Interviewer: What surface of the target does this binder cover?

Designer: The binder, a nanobody, lies across strands and neighbouring loops of a DUF4845 domain-containing protein from an Acidobacteriota bacterium. All structures and binding outcomes here are computed predictions, not assay measurements.

Interviewer: The target sequence is: MFKKLISLAIFLALAYATVNAGTVYIRYQQFKDAVRETALFAGTKSDDQLKARVMELAQRDNVPLDPEYVHIERVADRVTITASYVEMIKLLPGYERQWQFDIVTR

The starting nanobody is: QVQLQESGGGLVQAGGSLRLSCAASGSLSSNNFMGWYRQAPGKQREFVAISAPYALKYAGSVKGRFTISRDNAKNTVYLQMNSLEPEDTAVYYCNVQDGLSEYWGQGTQVTVSA

Predicted starting complex, target first:
Amino acid sequence: MFKKLISLAIFLALAYATVNAGTVYIRYQQFKDAVRETALFAGTKSDDQLKARVMELAQRDNVPLDPEYVHIERVADRVTITASYVEMIKLLPGYERQWQFDIVTR
Amino acid sequence: QVQLQESGGGLVQAGGSLRLSCAASGSLSSNNFMGWYRQAPGKQREFVAISAPYALKYAGSVKGRFTISRDNAKNTVYLQMNSLEPEDTAVYYCNVQDGLSEYWGQGTQVTVSA
Repeated sequence: MFKKLISLAIFLALAYATVNAGTVYIRYQQFKDAVRETALFAGTKSDDQLKARVMELAQRDNVPLDPEYVHIERVADRVTITASYVEMIKLLPGYERQWQFDIVTR
Repeated sequence: QVQLQESGGGLVQAGGSLRLSCAASGSLSSNNFMGWYRQAPGKQREFVAISAPYALKYAGSVKGRFTISRDNAKNTVYLQMNSLEPEDTAVYYCNVQDGLSEYWGQGTQVTVSA
């Protein structure tokens, strides 16, 4: 009896954590893909224009990005965008962990 | 084991400022998260701010008023709290995440009078 209740509680806790972490990961993947596209199709845009576009995408995708942690590098007409941010992942009710996500466009 | 020592709490009038400090003793990796949570009487502990290796994050309620910073040489994190409101009254806890490990300070009381 009690063993089955404990097993259900563990399953529900894992399901809760998986849904919350999955949601954060999907947002990360969507934002990463959009930033990668921004870098690939940068054209003649200035660093300020690219940074503004990255911040617009972060707002669209509900990514908590600070402009200070967005960097644009240009080497031989190739644009690399680096962005870093932190998300809170709720693993249990009342228990969360902070995770840093890093995007480096190749 | 890592131990955390908070300081800088106290009583302040609304509109005032306080600066909290938290020094970590012991061994931490170079990729740790240091930050602050708070708990008001009768409420659940809530996130305030965190300094990750390459990013910062603030709770919406404190953004623009509080500033987190750190001194990696001293393993110390700071929270500058400006434009304090009575709603900021709470016990402020230092928190450190180092890999799978998590450490908490004993807390420092911040009281903001109207």

Where do they meet?

Designer: Numbering each chain sequentially, without an antibody scheme, the binder's CDR2 covers target Y69, S84 to V86, and Q100. Its CDR3 meets target R97 and Q98, while binder F33 in CDR1 and framework Y37 also reach Q98.

Interviewer: What does the binder mutation K57Q do?

Designer: Predicted binding is weaker. This CDR2 lysine rests against target V86, whereas the uncharged glutamine leans on P64, apparently a poor exchange in this setting. The starting design remains the current lead.

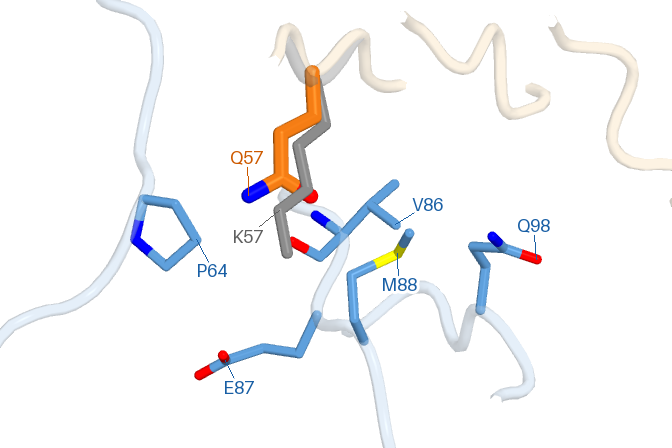
K57Q is shown with the old side chain gray, the new one orange, and target residues including P64 and V86 blue. Here and below, any dashes link polar atoms that lie close in one sampled model; a bond that most other predictions lack is treated as absent in the text.

Interviewer: And P53L, K57G and G99A together?

Designer: Predicted binding is greatly reduced, and the mutant has no reliable placement. Glycine removes the side chain touching target V86, but the positions beside target Q100 and R97 change too, so the cause is unresolved.

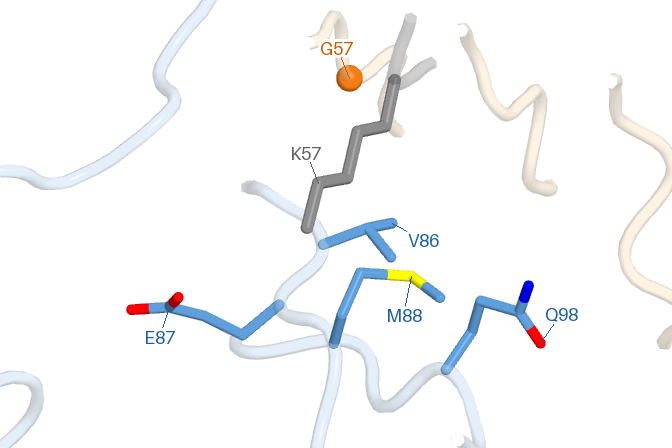
K57G is shown with target V86, E87, M88 and Q98.

Interviewer: What about P53L with L56H?

Designer: The pair weakens predicted binding. In the current lead, P53 grazes target Q100 and L56 lies against target Y69. The mutant's contacts are uncertain, though losing proline's rigidity may unsettle CDR2.

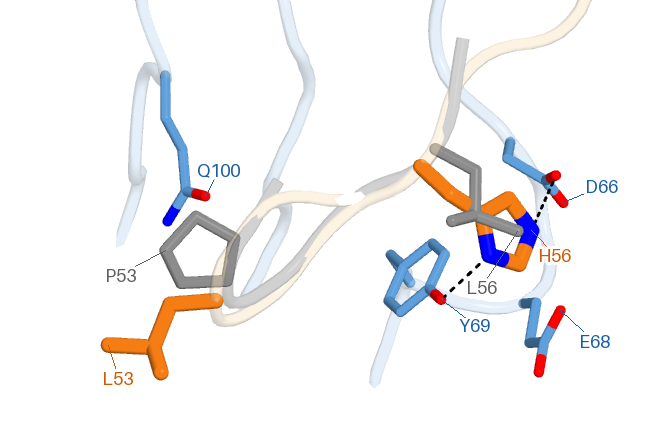
L56H and P53L appear with target residues including Y69 and Q100.

Interviewer: How does A52I fare?

Designer: Predicted binding is much weaker. The CDR2 alanine nestles against target Q100, and with isoleucine no dependable pose emerges. There is probably too little room for a branched side chain.

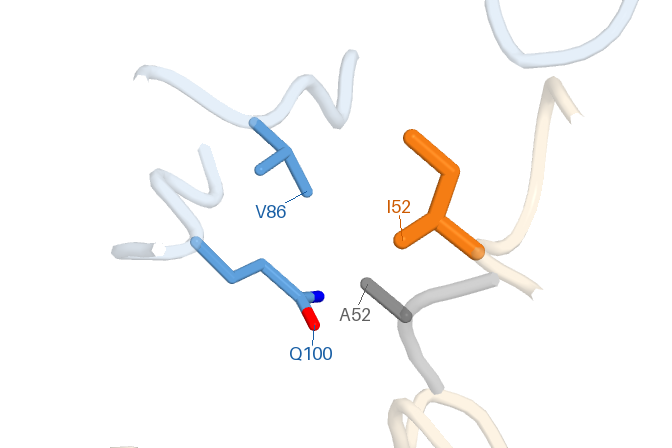
A52I is shown with target V86 and Q100.

Interviewer: And Y54L with E102D?

Designer: Predicted binding is improved, making this mutant the current lead. Leucine keeps tyrosine's packing and backbone hydrogen bond with target Q100. Binder position 102, in CDR3, only skims the target either way, and binder L100 loses its backbone bond to R97. These contacts don't explain the gain.

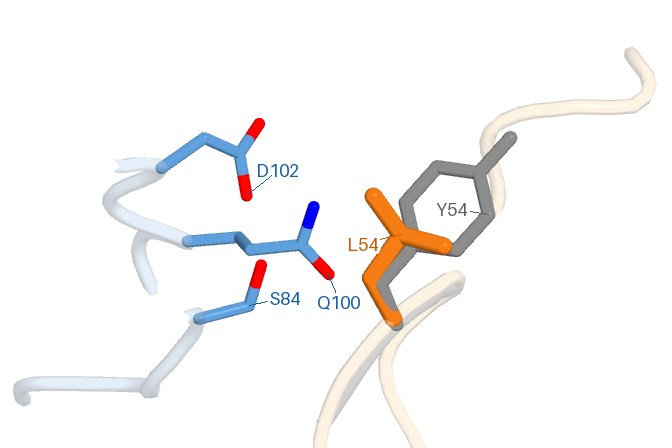
Y54L appears with target S84, Q100 and D102.

Interviewer: What comes of P53N, A55T and L100R?

Designer: A large reduction in predicted binding, with no trustworthy pose. Binder P53 and L100 make only glancing contacts, while A55 fits against target S84 and Y85. Threonine might crowd that strand, but its effect isn't isolated.

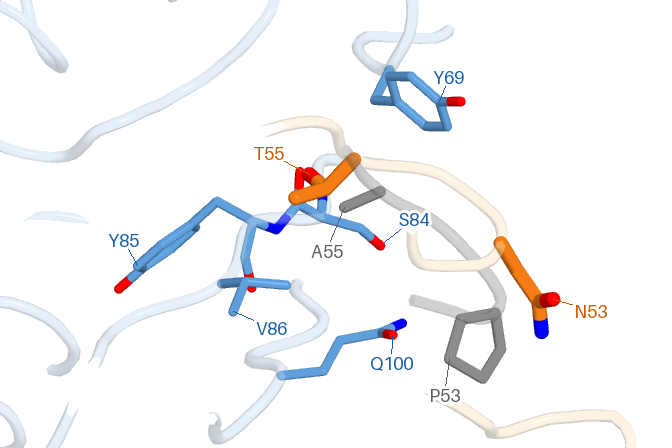
A55T and P53N are shown with target residues including S84, Y85 and Q100.

Interviewer: How about L54K, L56Q and Q97I?

Designer: Predicted binding is far weaker, and the new contacts are unclear. Polar side chains replace the leucines against target Q100 and Y69. Isoleucine also cannot make the side-chain hydrogen bond from binder Q97, in CDR3, to target Q98's backbone. Any of these could matter.

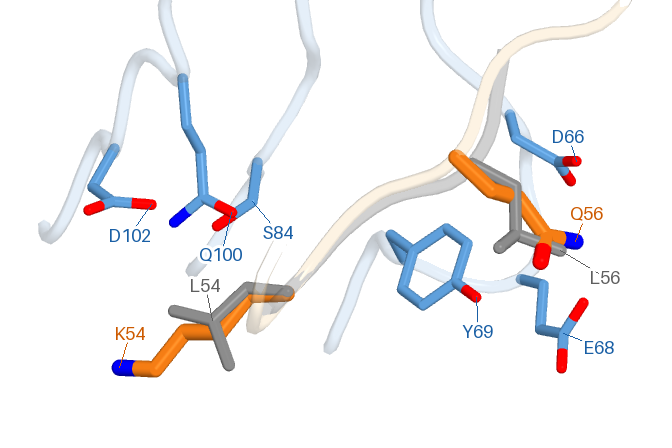
L54K and L56Q appear with target residues including Y69, Q100 and D102.

Interviewer: What does L56N do?

Designer: It strengthens predicted binding and joins the current lead. Leucine's packing on target Y69 gives way to a hydrogen bond from the binder's backbone. Neighbouring A55 trades target Y85 for Y69 and gains a backbone bond to Q100. Asparagine may let the loop settle with its backbone better placed.

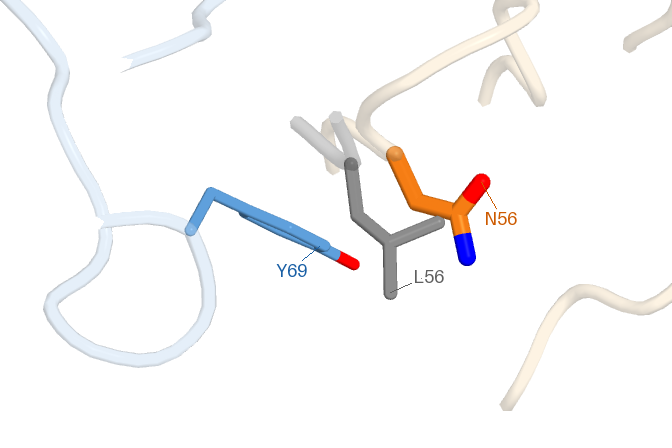
L56N is shown with target Y69.

Interviewer: And L54G, N56P and Q97E?

Designer: Predicted binding drops sharply, leaving no convincing pose. Glycine removes the side chain against target Q100, proline constrains the backbone that bonds to Y69, and glutamate brings a charge beside Q98's backbone. Each is a plausible cost.

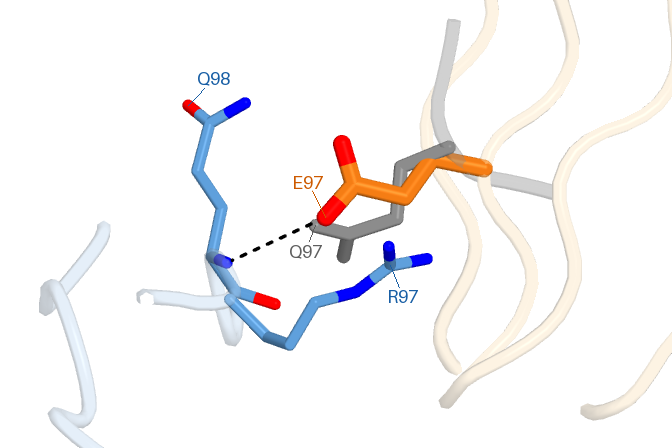
Q97E appears with target R97 and Q98.

Interviewer: What happens with F33L, A55W and Q97H?

Designer: This mutant has much weaker predicted binding and cannot be placed reliably. Binder F33 lies along target Q98 to Q100, and binder Q97 bonds to Q98. Tryptophan may be too bulky for alanine's place by target Y69 and S84, though the effects can't be separated.

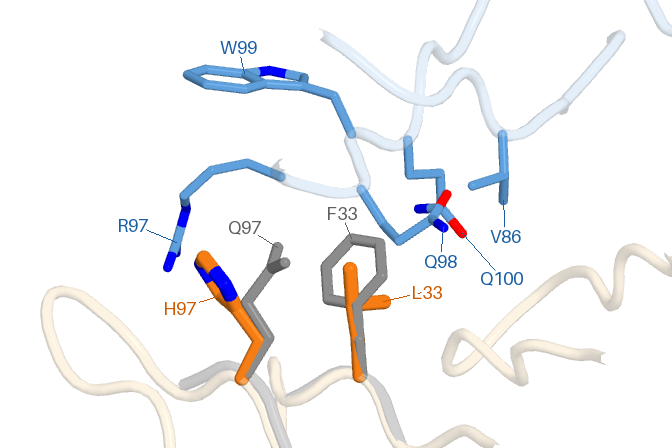
Q97H and F33L are laid onto the earlier design's pose, with target V86 and R97 to Q100.

Interviewer: And S101F?

Designer: Predicted binding is essentially unchanged, so the current lead keeps serine. Either residue at this CDR3 position only brushes target R97, giving the ring little to pack against. Binder N56 gains a hydrogen bond to target Y69 without evident benefit.

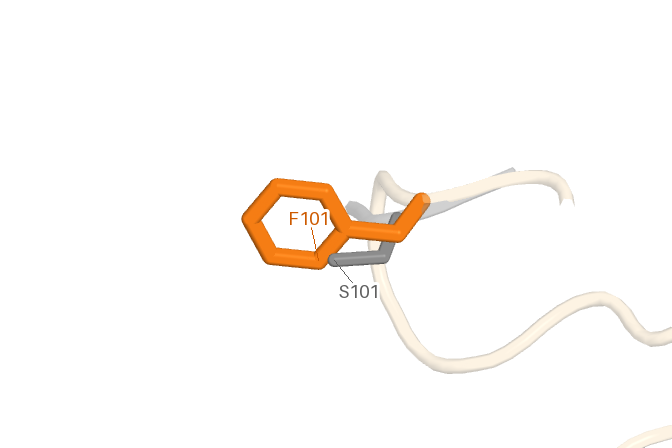
S101F is shown with no target residue near enough to draw.

Interviewer: What about F33L, L54H and K57Q?

Designer: Predicted binding is stronger, and all three enter the current lead. Histidine keeps leucine's contacts with target Q100, and its polar ring adds hydrogen bonds to target Q100 and D102. Glutamine replaces lysine's packing with bonds to the backbone of target P64 and V86. Binder L33 retains target Q98 but gives up W99 and Q100. The added bonds may drive the gain, but no mutation earns sole credit. K57Q alone weakens predicted binding in the starting design, so its value may depend on its neighbours.

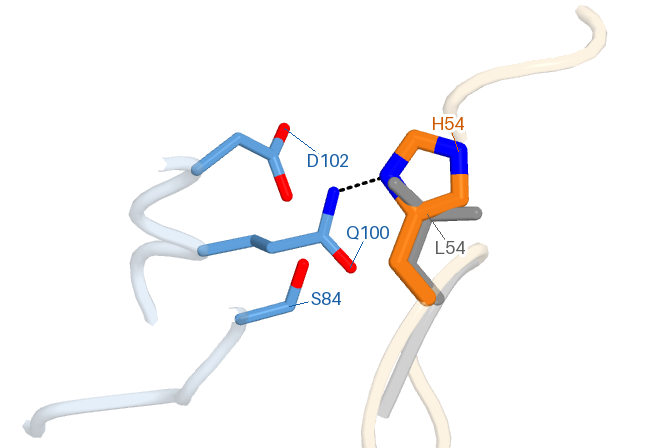
L54H appears with target S84, Q100 and D102.

Interviewer: How do A55T and Q97W fare?

Designer: They greatly reduce predicted binding, and the pose becomes uncertain. Binder A55 sits against target Y69, S84 and Y85, while binder Q97 bonds to Q98's backbone. Extra bulk could disturb either site.

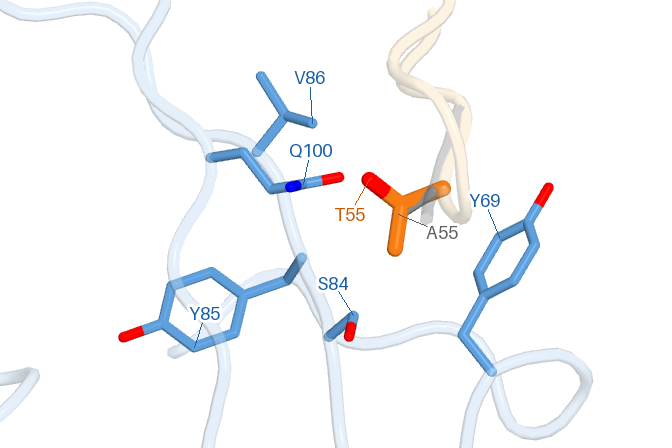
A55T is laid onto the earlier design's pose, with target residues including Y69, S84 and Y85.

Interviewer: And L33V, L100M and S101Q?

Designer: Predicted binding is much reduced. The shorter valine scarcely reaches target Q98, position 101 loses the current lead's backbone bond to target R97, and methionine is as peripheral as leucine. Binder F47 also leaves Q98, and Q57 loses its bonds to target P64 and V86, suggesting a wider shift.

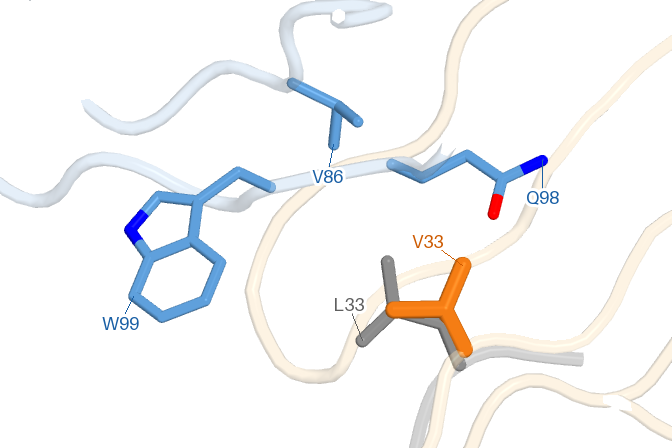
L33V is shown with target V86, Q98 and W99.

Interviewer: What does S101D do?

Designer: It leaves predicted binding about the same and isn't kept. The backbone bond to target R97 disappears, and aspartate hardly meets that arginine despite their opposite charges. That bond seems dispensable.

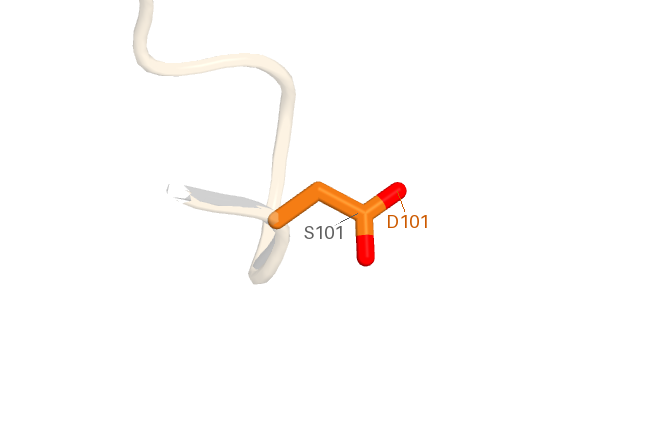
S101D appears with no target residue close enough to draw.

Interviewer: And H54L with G99K?

Designer: Predicted binding is far weaker, with no dependable pose. Leucine cannot make histidine's side-chain bonds to target Q100 and D102. Lysine may also strain CDR3 where glycine's backbone bonds to target R97. Since earlier leads accommodate L54, G99K is suspect, but it isn't isolated.

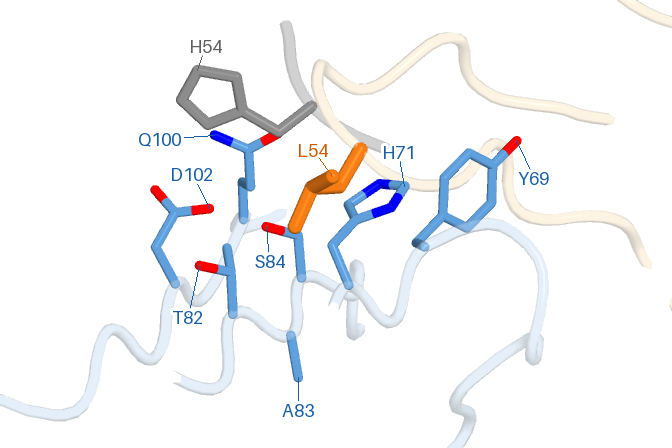
H54L is laid onto the earlier design's pose, with target residues including S84, Q100 and D102.

Interviewer: Which design is best overall?

Designer: The one carrying F33L, Y54H, L56N, K57Q and E102D, with a confidently modelled interface and far stronger predicted binding than the start. Its sequence is: QVQLQESGGGLVQAGGSLRLSCAASGSLSSNNLMGWYRQAPGKQREFVAISAPHANQYAGSVKGRFTISRDNAKNTVYLQMNSLEPEDTAVYYCNVQDGLSDYWGQGTQVTVSA

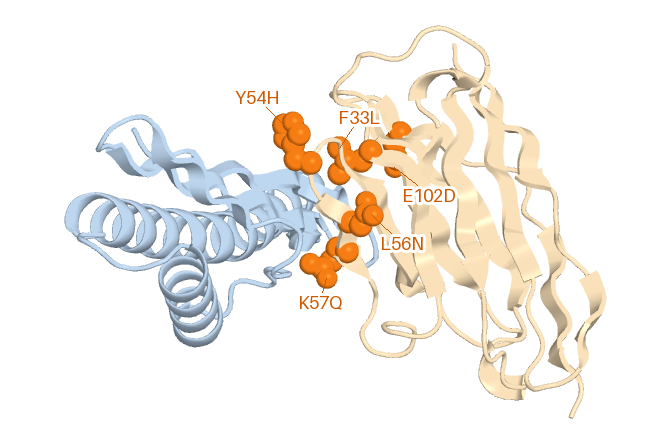
The final complex shows the target pale blue, the binder pale orange, and side chains that differ from the start as orange spheres.

Interviewer: What does this target want from a binder?

Designer: The predictions favor a close-fitting CDR2 rich in hydrogen bonds: binder H54 to target Q100 and D102, N56 to target Y69 and, alongside these, Q57 to the backbone of target P64 and V86. Alanine suits binder position 52, and probably 55. Around target Q98, they favor hydrophobic packing from binder L33, F47 and I50, with hydrogen bonds from Y37 and Q97, while G99's backbone holds target R97.

They disfavor extra bulk at binder position 52 and show little to gain at 101. Replacing binder P53, A55, Q97 or G99, or shortening L33, also looks risky, although that evidence comes only from combined mutations.